# Reading a minibinder interface, swap by swap

The starting design is an 85-residue, three-helix minibinder that rests its first two helices against a largely helical target, the IMS import disulfide relay-system CHCH-CHCH-like Cx9C domain-containing protein from Chlorellaceae.

Target sequence: MWPFKGEKPLTEEQQARLRRKCGLMVVTLRNCLAANKTRPGTCNNLDTQVVHCYAEVLDPALAAAHEDCFTKAVNSRRDPPYTACQGQAQAMRSALAKRKLYPFADR

Starting binder: STEEEKRELRRRIAELLEELYEIMMETLSNEKALNLAVEAFAYLRAMRDKLDEEITEEDVEKYRERLEQIEEMLERARRELEEEQ

Here is the predicted structure of the unmutated complex.
């Protein structure tokens, strides 16, 4: 009999990779939220980039889909990319939420 | 050579990414400037990741053009910050 109990935790390798790859971005997001307590929507695009950074480690296909969409939006020069690719961003957020990693540190 | 050109692009991208972390910290209270900086940051990270793949000499030229676009975005972000004082 296999003693599984609930969702699998992140491996030590995944945690170390997330800290190395995304740690500075997480600190930047925390500073953004602290500076904009009355206007938290100001940090939404930065939040998306931290989500993307986590997804690069945990769900590379979703991260690639968002990156491809984002790159097209930047190259088009028609609309600001910060309003683009919301479907891809939501897909990444949902994948992280299933792992109990999103929303980020509301503490 | 293409490998030398890739090494130079990687060096420049690393320099710009460090600069962009500083700019993002300076623009936290200016939504327009912050959005420009975050967009430039994301684009640079995408380029860095692509340079680790096999790319053609034509792709390298395209990336130089994109770096110029990113430098323009940086200048716009800095101007936006200065206009708010």
């Amino acid at each position: 009999m296999w003693p599984f109990k609930g969702e699998k935790p992140l491996t030590e390798e995944q945690q170390a990779r997330l800290r190395r790859k995304c740690g500075l971005m997480v600190v930047t997001l925390r500073n953004c939220l602290a500076a904009n307590k009355t206007r938290p929507g100001t940090c939404n695009n930065l939040d998306t980039q931290v989500v993307h950074c986590y997804a690069e480690v945990l769900d590379p296909a979703l991260a690639a889909a968002h990156e491809d969409c984002f790159t097209k939006a930047v190259n088009s020069r028609r609309d600001p990319p910060y309003t683009a690719c919301q479907g891809q961003a939501q897909a990444m957020r949902s994948a992280l939420a299933k792992r109990k990693l999103y929303p980020f540190a509301d503490r | 050579s293409t490998e030398e050109e890739k090494r130079e692009l990687r060096r420049r991208i690393a320099e710009l990414l460090e600069e962009l972390y500083e700019i993002m910290m300076e623009t936290l209270s200016n939504e327009k400037a912050l959005n420009l900086a975050v967009e430039a940051f994301a684009y640079l990270r995408a380029m860095r990741d692509k340079l680790d793949e096999e790319i053609t000499e034509e792709d390298v030229e395209k990336y130089r053009e994109r770096l110029e676009q990113i430098e323009e975005m940086l200048e716009r972000a800095r101007r936006e910050l200065e206009e708010e004082q």

The binder's first helix and the following loop lie along the target from Leu24 to Asn36. Its second helix crosses target Leu46, Gln49, Phe70 and Val74. All structures and binding changes here come from a computational model, and none is measured. Each variant is made from the incumbent, the best design so far, and compared with it. Swaps always name binder residues.

## 1. Ala42Phe + Gln69Glu

Would you agree that Ala42Phe + Gln69Glu makes a better binder than the starting design? The prediction disagrees: it binds far worse.

Binder Ala42 sits against target Gln49 and Phe70. Phenylalanine also reaches target His52 and Glu67, while the new glutamate on helix 3 forms a salt bridge with target Arg77. Yet binder Ala46 loses target Glu67, so the ring may be wedging helix 2 away, though neither swap is tested alone.

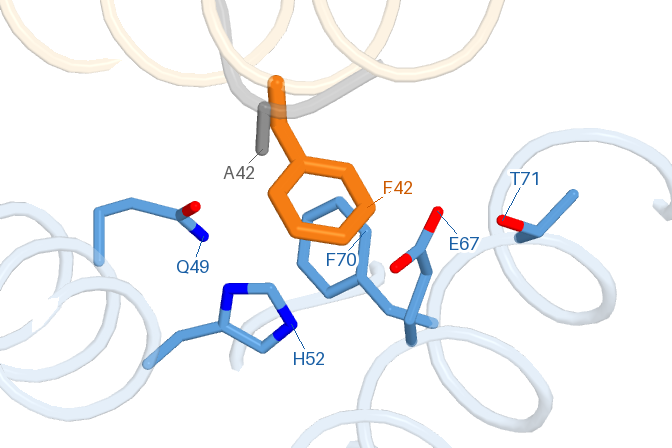
Ala42Phe near target Gln49, His52, Glu67 and Phe70, with the old side chain gray, the new one orange and target residues blue. Each close-up shows one of several predicted models, with close polar atoms joined by dashes; a bond that most other predictions lack is treated as absent in the text.

## 2. Ala42Ile + Arg48Lys

Does Ala42Ile + Arg48Lys reduce binding? Yes, predicted binding falls sharply.

Isoleucine meets the same target residues as alanine, and lysine no longer holds a positive charge near target Lys21. However, binder Tyr43 loses its hydrogen bond to target Asn75, and binder Ala46 again leaves target Glu67. Crowding at position 42 is a plausible cause, but the lysine could contribute.

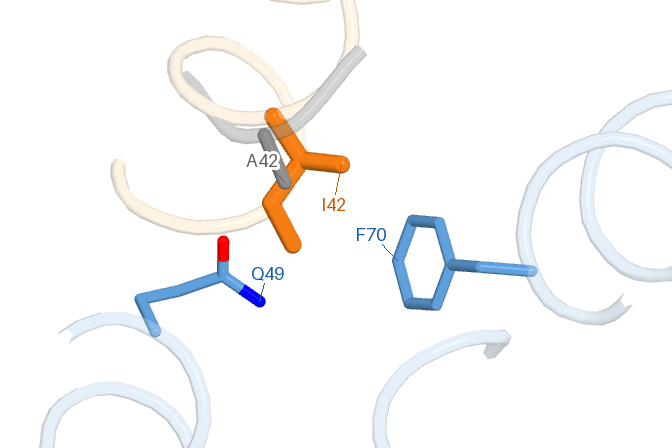
Ala42Ile beside target Gln49 and Phe70.

## 3. Val38Ile + Glu39Gln

How does Val38Ile + Glu39Gln look for binding? Poor, with a large predicted decline.

On helix 2, isoleucine keeps valine's contact with target Leu46 but loses Asn45. Glutamine only grazes target Pro81, where glutamate rests. Binder residues 42, 43 and 46 also lose contacts, suggesting that the pair unsettles the helix.

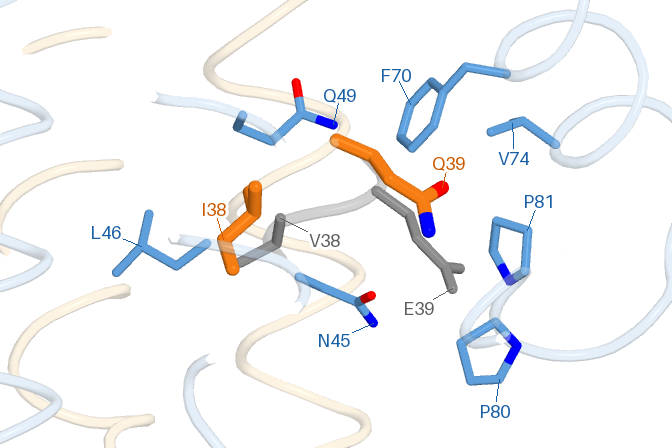
Val38Ile + Glu39Gln near target Asn45, Leu46 and Pro81.

## 4. Glu31Asn + Asn35Glu

Is Glu31Asn + Asn35Glu a weaker or stronger partner for the target? Much weaker, the model predicts.

Early in the incumbent's helix 2, Glu31 lies against target Thr42, and Asn35 hydrogen-bonds to target Asn45 and touches Tyr82. The variant cannot be placed reliably, so its contacts are unknown. Disruption of that hydrogen bond is only one possible explanation.

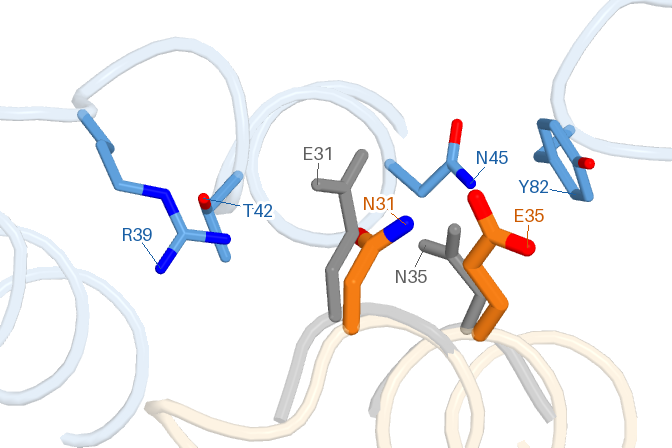
Glu31Asn + Asn35Glu laid onto the incumbent's pose, near target Arg39, Thr42, Asn45 and Tyr82.

## 5. Tyr21Thr

Tyr21Thr binds better than the incumbent: agree or disagree? Disagree; it is predicted to bind far worse.

From helix 1, binder Tyr21 covers target Leu24 and Met25. Threonine retains only Leu24, and binder Ala46 loses target Glu67. The short side chain probably cannot span this hydrophobic patch.

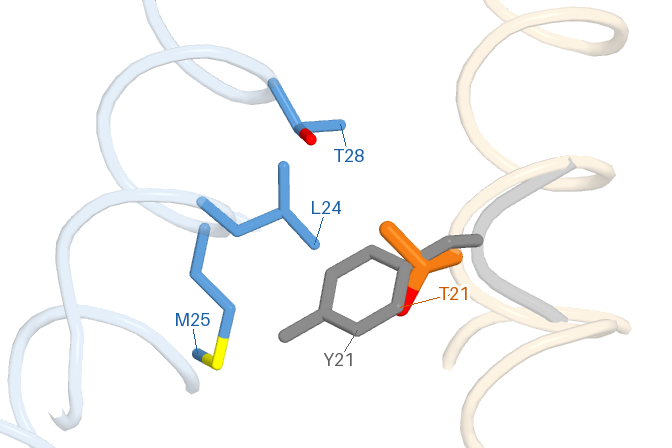
Tyr21Thr beside target Leu24, Met25 and Thr28.

## 6. Glu39Tyr

Does Glu39Tyr reduce binding? No, it increases predicted binding, and this variant becomes the incumbent.

Glutamate leans on target Pro81, whereas tyrosine also reaches Phe70, Pro80 and Tyr82. Aromatic rings fit well against prolines and other aromatics, which likely explains the gain. Binder Met24 also picks up target Thr28.

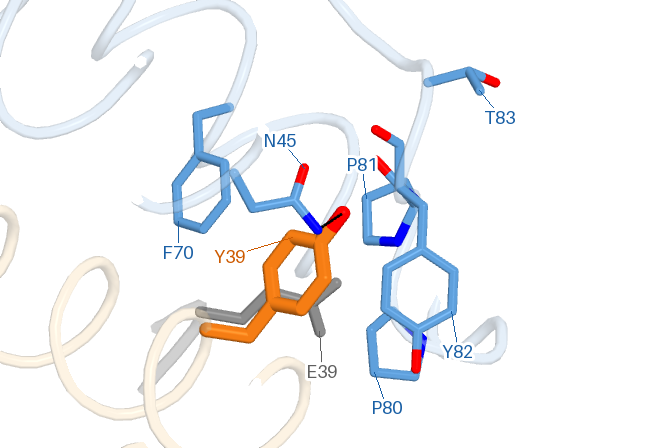
Glu39Tyr among target Phe70, Pro80, Pro81 and Tyr82.

## 7. Tyr21Phe + Leu34Phe

What is the outlook for Tyr21Phe + Leu34Phe? Poor; modelled binding deteriorates greatly.

Binder Phe21 keeps target Leu24 but loses Met25. On helix 2, Leu34 only skims target Cys32 and Thr42, while its replacement settles against Cys32 and Leu46. That added packing does not rescue the pair, and this variant alone cannot divide the blame.

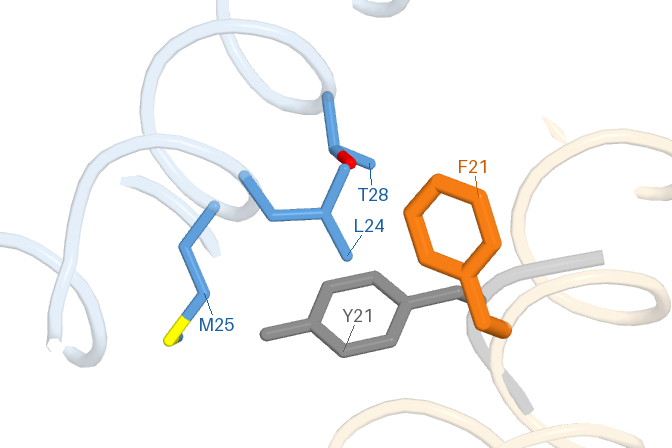
Tyr21Phe near target Leu24, Met25 and Thr28.

## 8. Tyr21Phe

Does Tyr21Phe alone make a weaker or stronger partner? A much weaker one, by prediction.

Removing the hydroxyl is enough to do harm. The ring still meets target Leu24, but both it and binder Arg45 lose target Met25. The hydroxyl has no evident hydrogen-bond partner on the target, so it may instead supply reach or help position the ring.

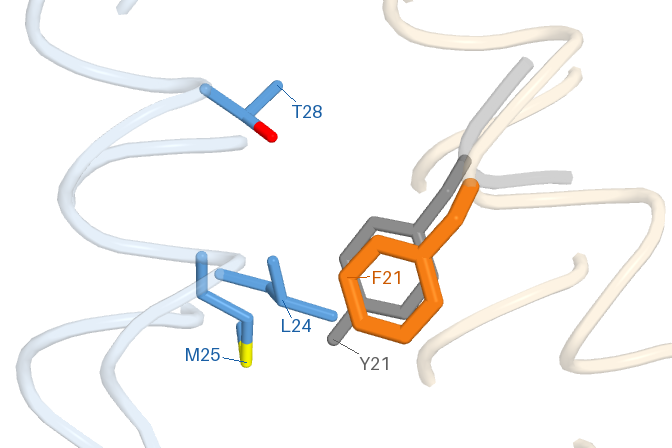
Tyr21Phe with target Leu24, Met25 and Thr28.

## 9. Phe41Leu + Lys50Met

Would you agree that Phe41Leu + Lys50Met beats the incumbent? The model disagrees, predicting far worse binding.

Both swaps lie on helix 2. Leucine preserves phenylalanine's contact with target Met25, and methionine brushes target Glu67 where lysine has no lasting partner. Binder Leu34 and Arg45 even gain packing, so the contacts do not explain the drop.

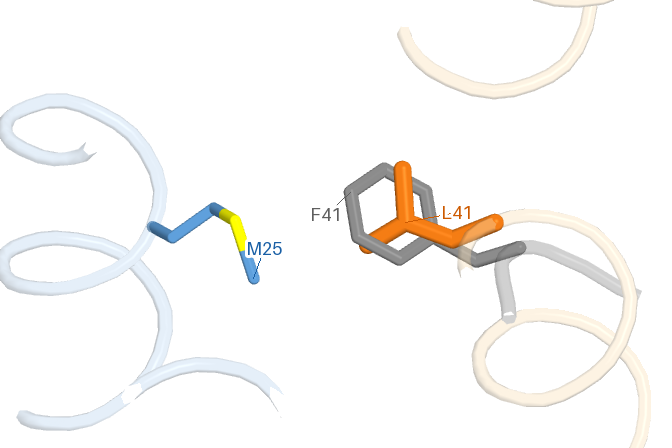
Phe41Leu beside target Met25.

## 10. Phe41Leu + Met47Val

Does Phe41Leu + Met47Val reduce binding? No, predicted binding roughly holds, and the incumbent stays.

Leucine again touches target Met25, while neither side chain at binder position 47 engages the target steadily. Leucine can apparently serve at 41 in this company. The previous loss may therefore involve Lys50Met, unless Met47Val is compensating here.

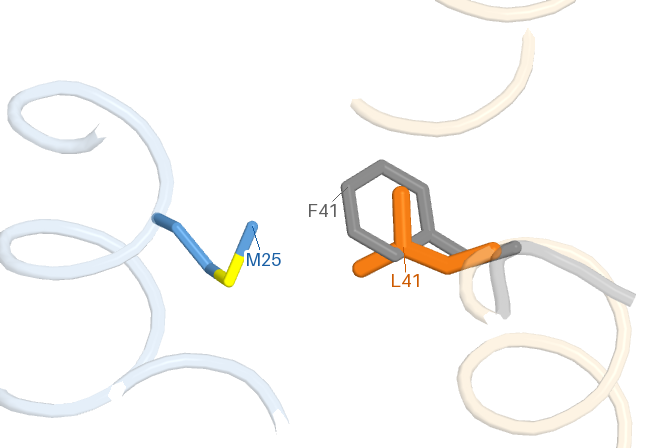
Phe41Leu with target Met25.

## 11. Ala42Gly

How does Ala42Gly look for binding? Poor, with a steep computed loss.

Without alanine's methyl group, the residue loses target Phe70 and scarcely reaches Gln49. Binder Met25 and Ala46 also lose contacts, although binder Asp49 gains a salt bridge to target Lys21. In this incumbent, the methyl may help seat helix 2, and glycine also tends to loosen helices.

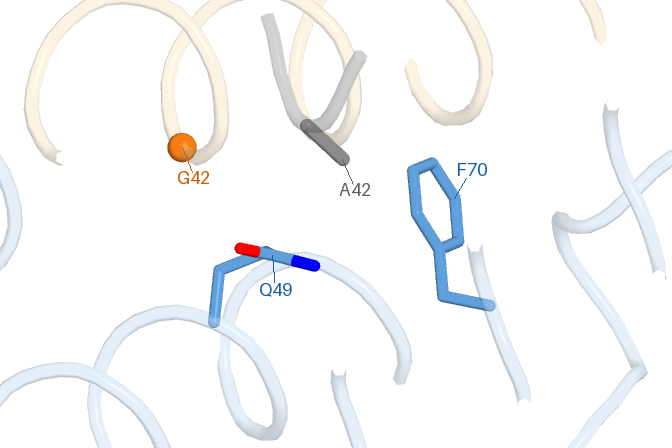
Ala42Gly near target Gln49 and Phe70.

## 12. Leu28Phe + Arg66Lys

Is Leu28Phe + Arg66Lys a weaker or stronger partner? Weaker, it appears from the prediction.

In the binder's loop, phenylalanine keeps leucine's contacts with target Asn31, Cys32 and Asn36 and adds Thr28 and Ala35. Binder Met25, however, loses target Thr28 and Asn31, as if displaced. On helix 3, lysine gives up arginine's hydrogen bond to target Asn75. Either change could be responsible.

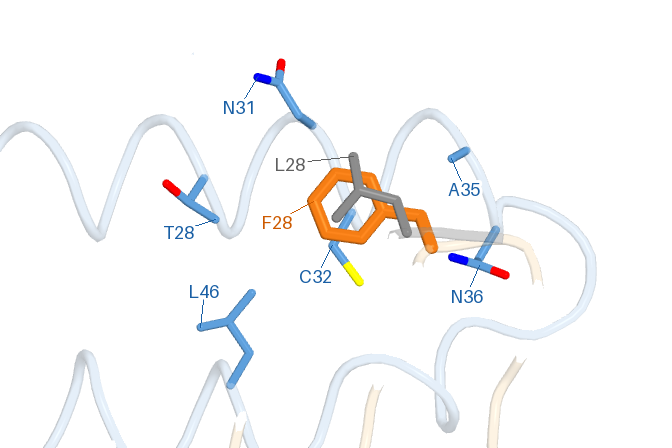
Leu28Phe among target Thr28, Asn31, Cys32, Ala35 and Asn36.

## 13. Phe41Asn

Phe41Asn improves on the incumbent: agree or disagree? Disagree; computed binding is far worse.

Asparagine trades the ring's contact with target Met25 for a hydrogen bond to target Gln49. Since leucine keeps that methionine contact and is tolerated in one pairing, a hydrophobic side chain seems to matter more here than a new polar bond.

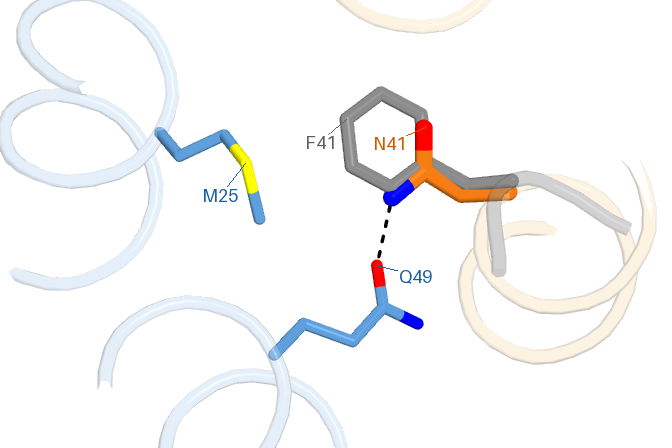
Phe41Asn with target Met25 and Gln49.

## 14. Asn35Phe + Tyr39Val

Does Asn35Phe + Tyr39Val reduce binding? Yes, the predicted reduction is large.

Binder Phe35 reaches target Pro80 and Pro81 but forfeits asparagine's hydrogen bond to Asn45. Binder Val39 touches target Phe70 and Val74, leaving the prolines and Tyr82. Moving the ring one helical turn apparently cannot replace the old arrangement, though the separate costs are unknown.

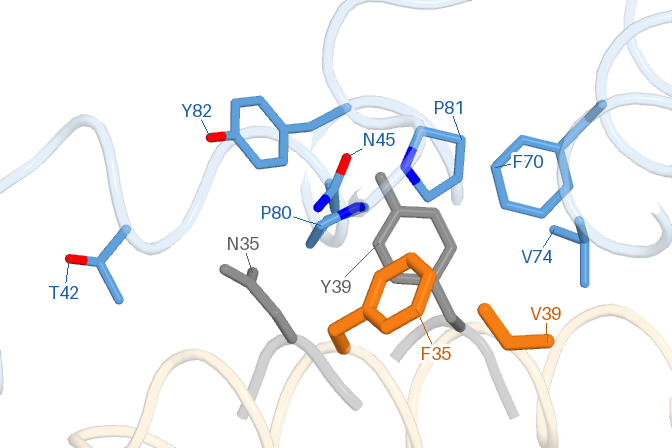
Asn35Phe + Tyr39Val near target Asn45, Phe70, Val74, Pro80 and Pro81.

## 15. Tyr39Glu + Tyr43Leu

How does Tyr39Glu + Tyr43Leu look? Promising: predicted binding improves, and both swaps carry forward.

The restored glutamate keeps target Phe70 and Pro81 but gives up Pro80 and Tyr82. One turn along helix 2, leucine meets target Phe70 and Val74, just as tyrosine does, so the contacts alone do not explain the gain. Still, this new incumbent differs from the start only by Tyr43Leu, which accounts for its advantage over that design. A compact aliphatic side chain may fit this nonpolar patch more comfortably.

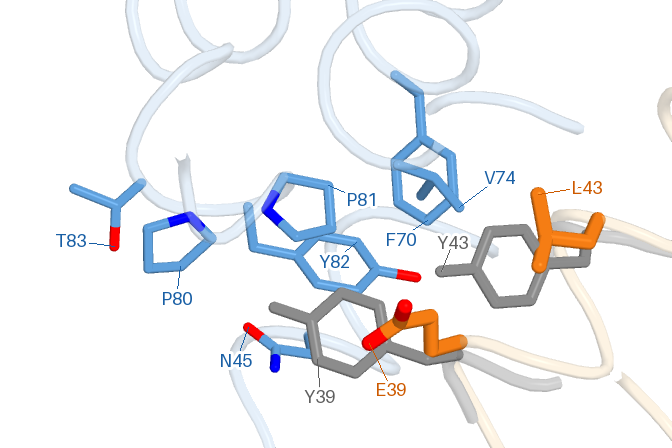
Tyr39Glu + Tyr43Leu near target Phe70, Val74, Pro81 and Tyr82.

## 16. Tyr21Phe + Gln69Arg

Is Tyr21Phe + Gln69Arg a weaker or stronger partner? The model expects a weaker one.

Either ring at binder position 21 now contacts just target Leu24. Unlike the unengaged glutamine, binder Arg69 hydrogen-bonds to the backbone of target Val74, but it also lies against the positive Arg77. Charge repulsion, the missing hydroxyl or both may outweigh that bond.

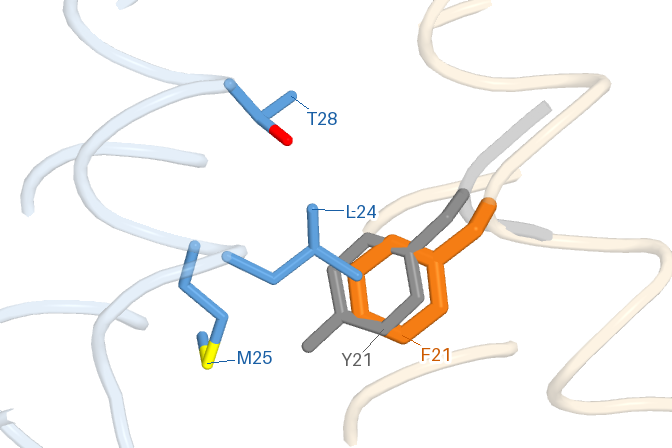
Tyr21Phe beside target Leu24, Met25 and Thr28.

## 17. Arg66Tyr + Gln69Arg

Would you agree that Arg66Tyr + Gln69Arg binds better than the incumbent? The prediction says otherwise: it binds worse.

Tyrosine preserves arginine's hydrogen bond to target Asn75 and adds packing there. Binder Arg69 again bonds to target Val74 while crowding Arg77. Meanwhile, binder Glu39 and Leu43 lose target Phe70, and binder Val38 loses target Tyr82. Helix 3 may be gaining contact at the expense of helix 2.

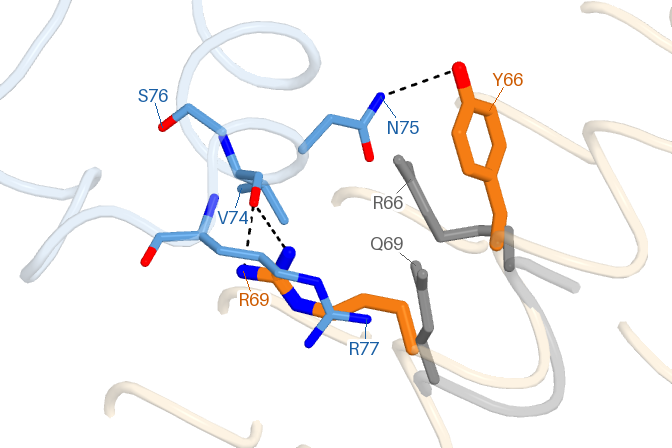
Arg66Tyr + Gln69Arg near target Val74, Asn75 and Arg77.

## 18. Ala42Gly

Does Ala42Gly reduce binding in the incumbent that carries Glu39 and Leu43? No, modelled binding stays about level, and alanine is retained.

Glycine loosens the contact with target Phe70, and binder Asn35 loses its hydrogen bond. New hydrogen bonds from binder Val38 to target Tyr82 and from binder Arg45 to target Gln49 may compensate. Compared with variant 11, this shows how a swap's predicted cost depends on its neighbours.

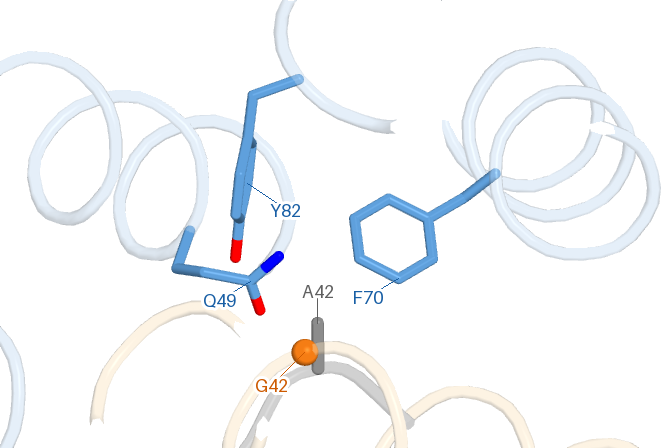
Ala42Gly near target Gln49, Phe70 and Tyr82.

## 19. Ala42His

How does Ala42His look for binding? Poor; predicted binding declines.

Histidine keeps alanine's contact with target Phe70, adds Gln49 and His52, and hydrogen-bonds to Glu67. But binder Arg45 loses target Met25, and binder Ala46 loses target Glu67. That last loss also accompanies phenylalanine and isoleucine here, supporting the idea that bulk lifts the helix.

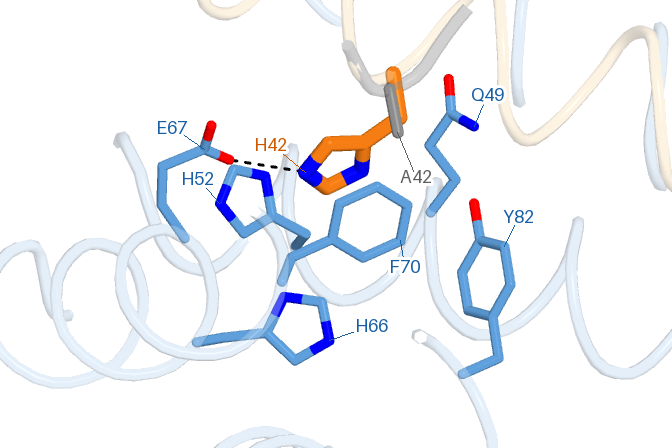
Ala42His among target Gln49, His52, Glu67 and Phe70.

## What this target wants

The best design overall is variant 15: STEEEKRELRRRIAELLEELYEIMMETLSNEKALNLAVEAFALLRAMRDKLDEEITEEDVEKYRERLEQIEEMLERARRELEEEQ

Because position 39 returns to glutamate, Tyr43Leu is its only net change, yet it is predicted to bind far better than the start, with a confidently modelled interface.

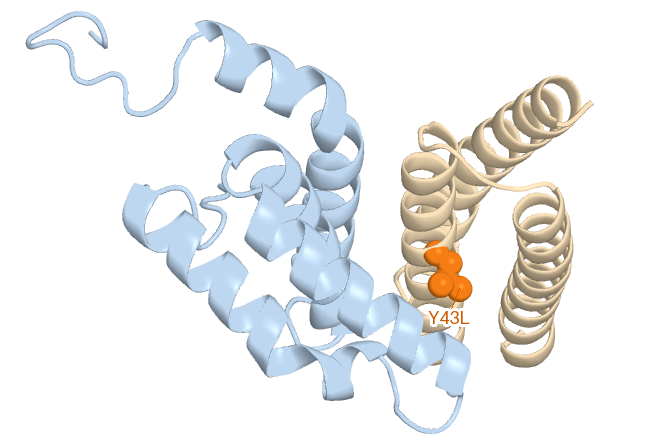
The final complex, with the target pale blue, the binder pale orange and the Tyr43Leu side chain as orange spheres.

The predictions favor a closely seated helix 2, with leucine at binder position 43 against target Phe70 and Val74, a small alanine at 42, and a hydrophobic residue at 41, most safely phenylalanine, against target Met25. At binder position 39, tyrosine beats glutamate alongside Tyr43 but is untested with Leu43. On helix 1, position 21 favors tyrosine, hydroxyl included.

Paired swaps give less direct support for keeping binder Val38 against target Leu46, binder Leu28 in the loop, and the hydrogen bond from binder Asn35 to target Asn45.

The predictions discourage bulk at binder position 42, asparagine at 41 and, more tentatively, arginine at 69 beside target Arg77. Glycine at 42 is neutral at best. Above all, they favor preserving the fit of neighbouring residues, since a larger side chain often gains contacts of its own while the interface as a whole fares worse.